User: How can a nanobody grip a site that mixes exposed hydrophobic side chains with polar and positively charged ones? The target is a GRAM domain-containing protein from Paenibacillus pini.

Target: MQMKTTGEILLTKPANLFRGMEAVGGKLKITGDRVIFNATRLNVQRDSLEIPMSDIQEVERRNTLRIVPNGITIKLRSGKEYRFVIKDRDQVIELIHNKIGK

Starting nanobody: QVQLQESGGGTVQPGGSLKLSCSAAPEFARGIFFMGWFRQAPGQEREFVAGIFLGTDITYYADSVKGRFTISRDNAMNAVYLQMNSVKAEDTAVYYCAAVRPGRGSSGGRFKYYWGQGTQVTVSS

Folding the sequences together gives this model.
């Protein structure tokens, strides 16, 4: 099901999304009610992702290479997880936590 | 068989400059999401120096090298460089190129780390 929202974008940052054995480059965007990832160089629809805030159970820090503080994992209530690499991750985490009441 | 090949190490005076290079074999390069540099001085643990995330070109630097070292990559997309400027005695170490791939699993799993052989950088007055 396609979730269609074009609410005000509160934040946009370059990010890599890990999908299977790939780290897809693109942009992470946060709106009032969604986290959106748009891939930059491949089939955007195929590699893009929309997550309603209501589906998110938790957002956790996950250091890359154990020492690079740039990773987050978004855990959904369904048990699904999406791992991102993103600069200034605390800003992203805080915004998502505010929207999901954490 | 050769996955990562480093070059450019040597002796440099304090305040001087040196450029390190690391290339990945073409067949190995597929799937790499990060390339970068770590270093290890005698009696110390290996520490992160600088890295670049492929696909976004996001760069990161250890605080100890910010403003002095620059990581870059060229059009081949199989090589990264570490430009070391204003070097200090504390920069003396073996420098290792690193490449990282996602592991198996839905979110990349545990990352798989690959290391070069190391190249010695010696800062001496």
């Amino acid at each position: 099901m396609q979730m269609k929202t074009t609410g005000e974008i509160l934040l946009t940052k370059p990010a890599n999304l890990f999908r299977g054995m790939e780290a897809v480059g693109g942009k992470l965007k946060i709106t009032g009610d969604r986290v959106i990832f748009n891939a930059t160089r491949l089939n955007v629809q195929r590699d893009s992702l929309e997550i309603p805030m209501s589906d998110i159970q938790e957002v956790e820090r996950r250091n890359t290479l154990r020492i690079v503080p740039n990773g987050i994992t978004i855990k959904l209530r369904s048990g699904k997880e999406y791992r991102f690499v993103i600069k200034d991750r605390d800003q992203v985490i805080e915004l998502i936590h505010n929207k999901i009441g954490k | 068989q050769v996955q990562l090949q480093e070059s450019g190490g040597g002796t440099v005076q304090p305040g001087g400059s040196l450029k390190l290079s690391c290339s990945a074999a073409p067949e190995f390069a597929r799937g790499i999401f990060f390339m970068g540099w770590f270093r290890q001085a005698p009696g110390q643990e290996r520490e992160f120096v600088a890295g670049i995330f492929l696909g976004t070109d996001i760069t990161y630097y250890a605080d100890s090298v910010k403003g002095r070292f620059t990581i870059s990559r060229d059009n081949a997309m199989n090589a990264v460089y570490l430009q070391m400027n204003s070097v200090k005695a504390e920069d003396t170490a073996v420098y290792y190129c690193a490449a990282v791939r996602p592991g198996r699993g839905s979110s990349g799993g545990r990352f798989k780390y690959y290391w070069g052989q190391g190249t010695q950088v010696t800062v001496s007055s």

Model: It has to cover the greasy parts without stranding the polar groups. Initially, binder F34, F38, F48 and V100 gather around target loop residues L65 and I67, CDR2 lies near target N16 and V85, and CDR3 reaches target F18 and R83. Numbering is sequential along each chain, not by an antibody scheme. All structures and binding changes here come from computation, not measurement.

User: Each round mutates the baseline, the best binder so far. Is T56→S, G105→S, G108→P and Y113→F worth pursuing for binding?

Model: Not for binding; the prediction is about unchanged, so the baseline stays. In CDR2, the smaller S56 keeps the hydrogen bond to target N16. In CDR3, F113 still rests against target L65 but loses tyrosine's bond to its backbone. Individual effects could be cancelling.

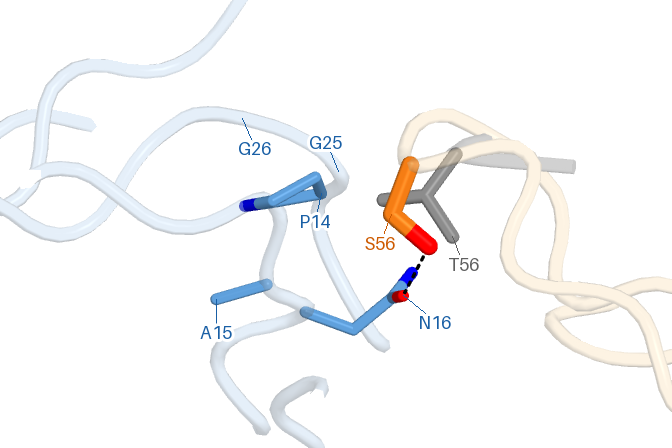
T56→S beside target P14, A15 and N16, with the old side chain gray, the new one orange and target residues blue. Here and below, any dashes link polar atoms that lie close in one sampled model; some don't hold up in repeat predictions, and the text doesn't count them.

User: Is the binder worse after F34→Q, T56→Y, S106→N and G108→P?

Model: Yes, it is predicted to bind far worse, with no reliable docking position. Glutamine makes a hydrophobic partner of target L65 polar, and tyrosine may be too bulky beside target N16, but neither is isolated.

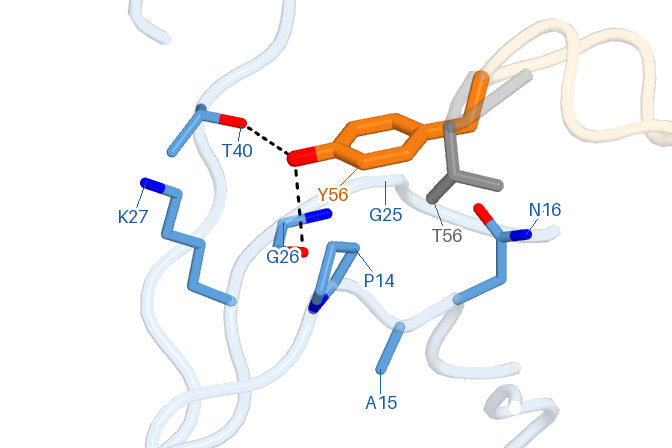
T56→Y near target A15, N16 and G25.

User: What happens to affinity with T56→S, G105→E, S106→G and F111→Y?

Model: Predicted affinity rises, and all four enter the baseline. S56 keeps its bond to target N16 and trades contact with target G25 for P14. CDR3's Y111 stays on target F18 while exchanging T64 and R83 for L65. Binder E105 and G106 make no lasting contact, and no single mutation can take the credit.

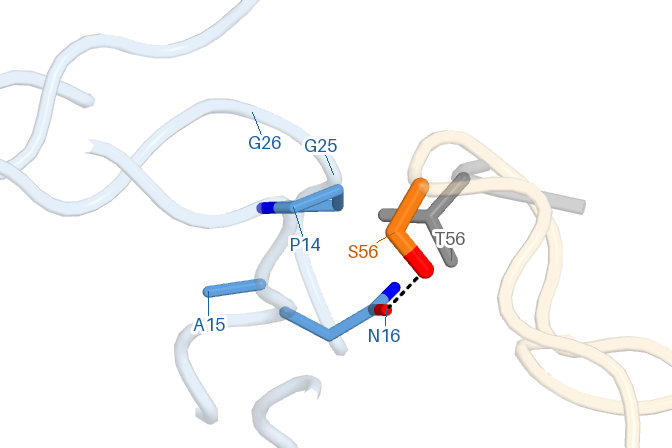
T56→S among target P14, A15, N16 and G25.

User: Does binding survive G55→R and I58→F intact?

Model: No, it weakens sharply in the prediction, and no dependable complex forms. In the baseline's CDR2, G55 skims target G25, G26 and T40, while I58 nestles against target P14 and V85 through K87. Either larger side chain may crowd this area.

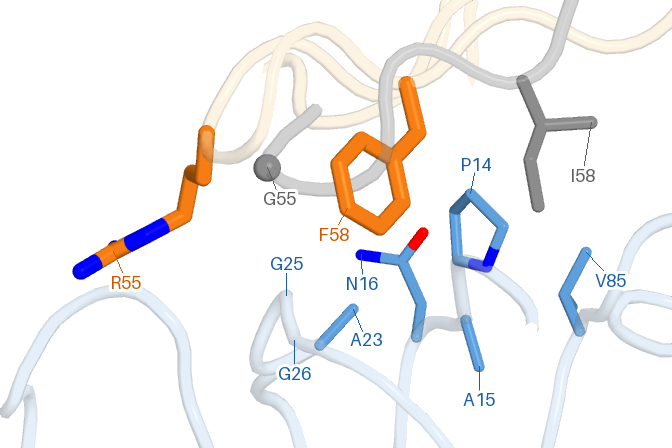
I58→F and G55→R near target P14, N16, G25 and V85.

User: Is binding enhanced by G109→D?

Model: Yes, predicted binding is enhanced, and D109 joins the baseline. This CDR3 glycine has no stable partner, whereas aspartate forms salt bridges with target R62 and R83. Placing a negative charge beside two arginines plausibly explains the gain.

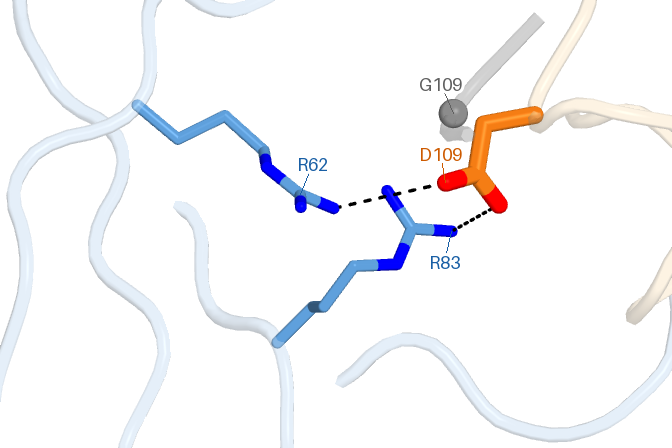
G109→D with target R62 and R83.

User: Is L54→Y with R104→L worth pursuing?

Model: No, it is expected to bind much worse. CDR2 position 54 keeps its backbone hydrogen bond to target N16, and CDR3 position 104 still lies against target M21, so the contacts don't explain the loss.

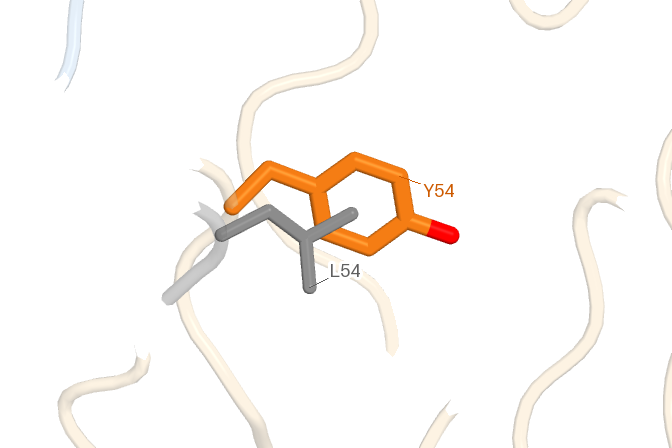
L54→Y, with no target residue close enough to draw.

User: Is the binder worse after L54→Q alone?

Model: Yes, far worse in the prediction, though the backbone bond to target N16 again survives. Binder R110 now sits near target R62 and R83, which may be repulsive. Since both replacements at 54 accompany large losses, leucine may help shape the binder's loops.

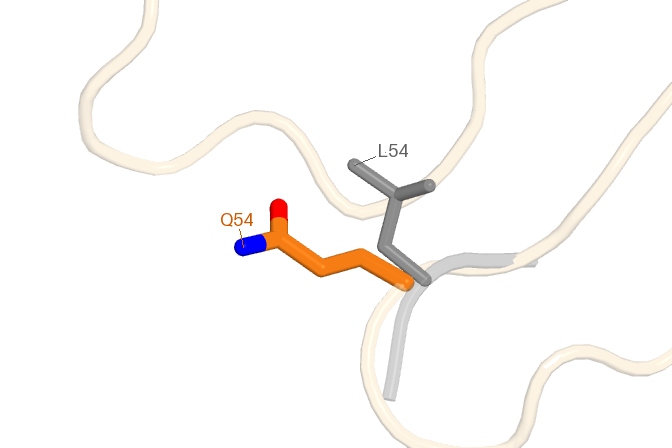
L54→Q, with no target residue near enough to show.

User: What happens to affinity with F33→V, Y60→M, E105→S and Y111→F?

Model: Computed affinity falls steeply. In CDR1, V33 keeps target A23 but loses F18 and T64. In CDR2, M60 keeps target V68 but loses P69. Binder F111 retains its partners, and S105 makes no steady contact. Removing two aromatic rings probably thins the packing, though the mutations aren't separated.

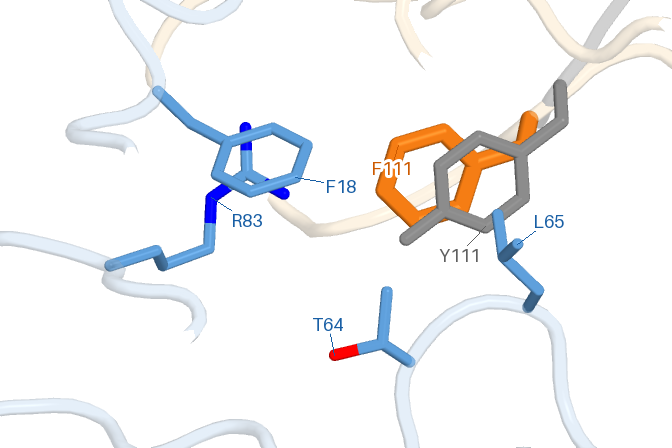
Y111→F near target F18, T64, L65 and R83.

User: Does binding survive P102→L and G103→A intact?

Model: Yes, and it is predicted to improve, so both carry forward. In CDR3, L102 covers target F18, M21 and E22 as proline does, and A103 only grazes target M21. Binder Y111 leaves target F18 and gains a hydrogen bond to the L65 backbone, while binder I58 gains target A15. The pair may let the loop settle more favorably.

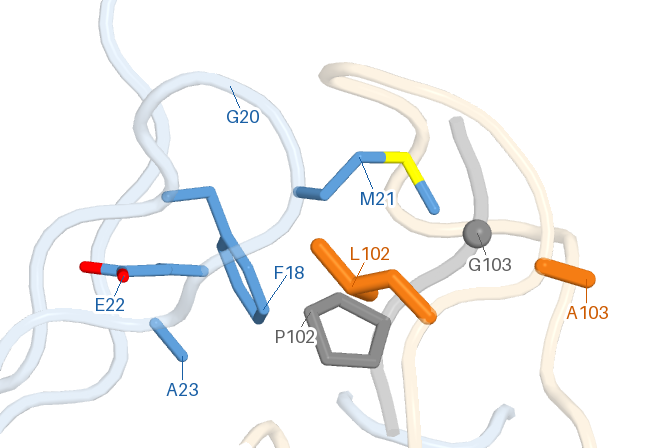
P102→L and G103→A beside target F18, M21 and E22.

User: Is binding enhanced by Y113→F?

Model: No, modelled binding is diminished. Removing the hydroxyl lets this ring lie more fully against target L65, but binder F53 loses that same leucine. One contact seems to come at another's expense.

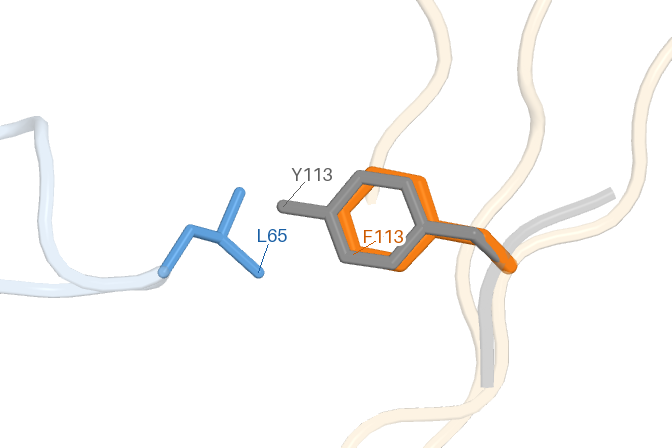
Y113→F beside target L65.

User: Is F33→L, L54→Y, S56→L and V100→I worth pursuing?

Model: No, predicted binding is far worse, without a trustworthy placement. Leucine at 56 cannot make serine's side-chain hydrogen bond to target N16, and binder positions 33 and 100 both border target L65. With L54 also replaced, several causes are possible.

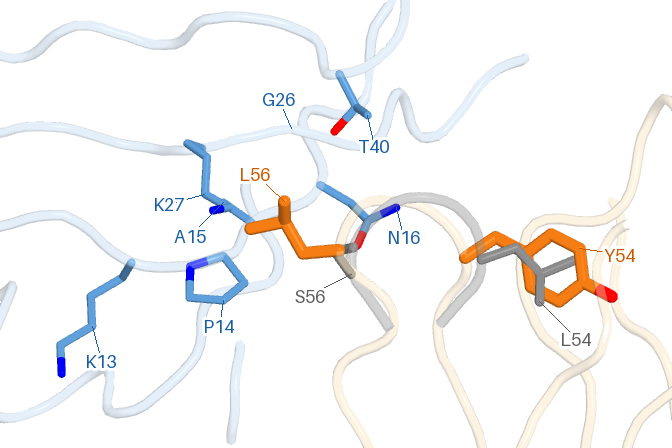
S56→L and L54→Y laid onto the earlier design's pose, near target P14, A15 and N16.

User: Is the binder worse after G108→P alone?

Model: Yes, it is expected to bind worse. Either residue merely brushes target R83, but binder I58 loses target A15. Proline restricts the backbone, which may not suit this version of CDR3.

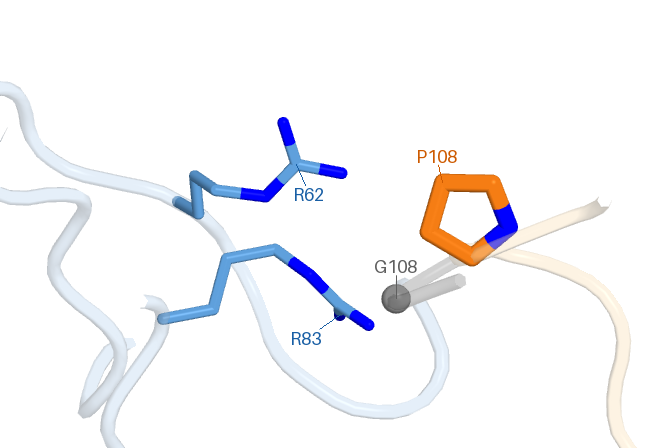
G108→P near target R62 and R83.

User: What happens to affinity with Y111→F alone?

Model: Predicted affinity falls. The ring still meets target L65, but the hydrogen bond to its backbone disappears, and binder F33 loses L65 too. Tyrosine's hydroxyl likely anchors this packing.

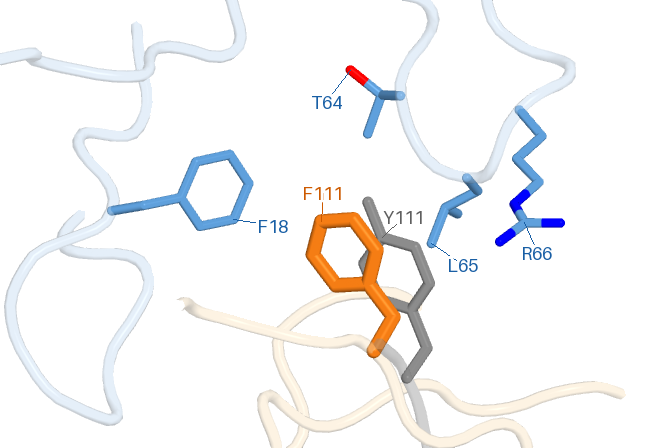
Y111→F near target F18, T64, L65 and R66.

User: Does binding survive G108→P with Y113→F intact?

Model: No, it weakens greatly in the prediction. P108 now presses against target F18, R62 and R83, while F113 only grazes target L65 and I67. Binder Y60 gains a hydrogen bond to target N70, but binder Y111 loses its bond to target L65. The first round includes both mutations with little net change, so their cost appears to depend on the surrounding sequence.

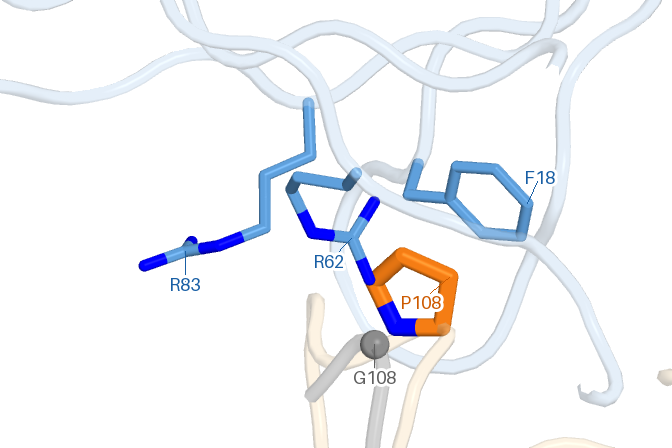
G108→P with target F18, R62 and R83.

User: Is binding enhanced by G31→R and A103→L?

Model: No, computed binding is diminished. CDR1's R31 just reaches target M21, L103 gives up alanine's light touch there, and binder I58 loses target A15. The added bulk seems to find no useful packing.

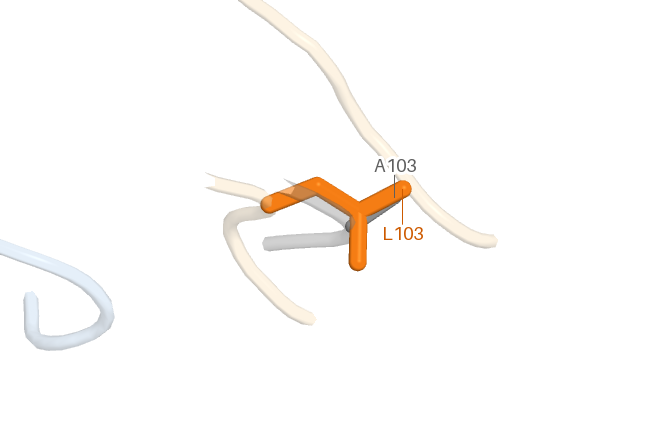
A103→L, with no target residue within drawing range.

User: Is S107→H worth pursuing?

Model: Not for binding; the prediction is essentially level, so serine stays. This CDR3 position goes from brushing target R83 to a backbone hydrogen bond with it, showing that an extra bond need not bring a gain.

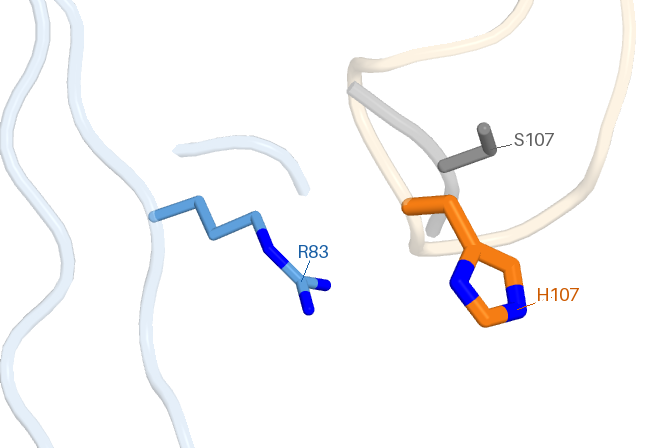
S107→H beside target R83.

User: Is the binder worse after F53→S and I58→Y?

Model: Yes, it is predicted to bind far worse, and it shifts on the target. In CDR2, F53 spans target T64, L65, V68, N70 and V85, whereas serine offers only a hydrogen bond to N70. Binder Y58 loses isoleucine's contacts with target A15 and V85. Lost hydrophobic packing is the likely cause.

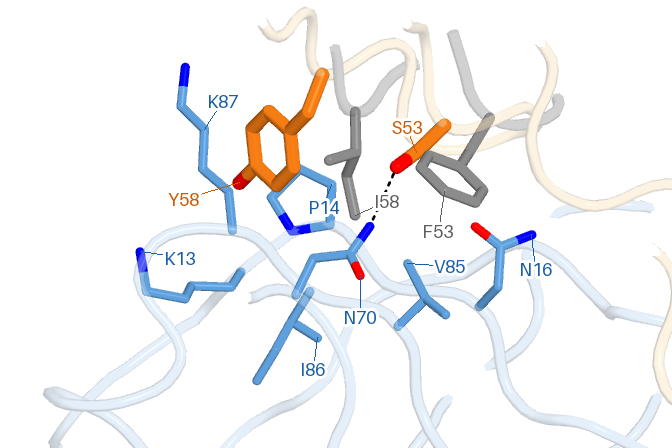
I58→Y and F53→S near target P14, N70, V85 and K87.

User: Which design comes out best overall?

Model: The baseline from round nine, carrying T56→S, P102→L, G103→A, G105→E, S106→G, G109→D and F111→Y. It is predicted to bind far better than the start, with a confidently modelled interface.

Final nanobody: QVQLQESGGGTVQPGGSLKLSCSAAPEFARGIFFMGWFRQAPGQEREFVAGIFLGSDITYYADSVKGRFTISRDNAMNAVYLQMNSVKAEDTAVYYCAAVRLAREGSGDRYKYYWGQGTQVTVSS

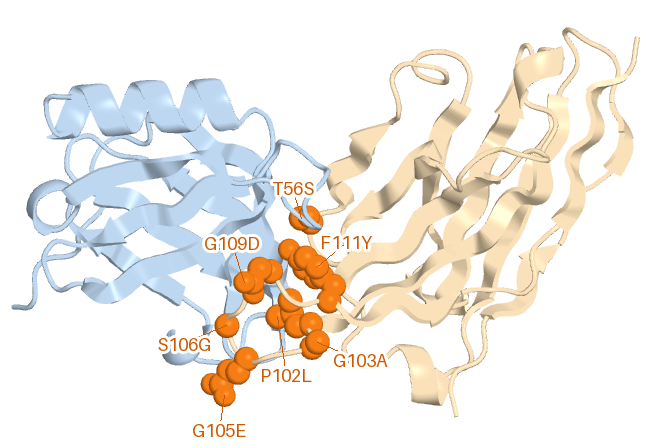
The whole final complex, with the target pale blue, the binder pale orange and side chains that differ from the start as orange spheres.

User: What does this target want from a binder?

Model: The predictions favor a hydrophobic collar around target L65, made of binder F33, F34, F53, V100 and Y111, with tyrosine at 111 to bond to the target backbone. Binder F48 and Y60 cover target I67 through P69.

In CDR2, they favor leucine at 54, a small hydroxyl side chain at 56 for target N16, and isoleucine at 58 between target P14 and V85. In CDR3, they favor L102 with a small A103 beside target M21, where the final model also has binder E105 packing and G106 bonding to the target G20 backbone. Aspartate at 109 helps when introduced, although its salt bridges to target R62 and R83 are not among the final model's contacts.

In this setting, the predictions disfavor proline at 108 and removing the hydroxyl at 111 or 113. Bulkier residues at 55, 56 or 58 and smaller ones at 33, 53 or 60 also look risky, though that evidence comes only from combined mutations.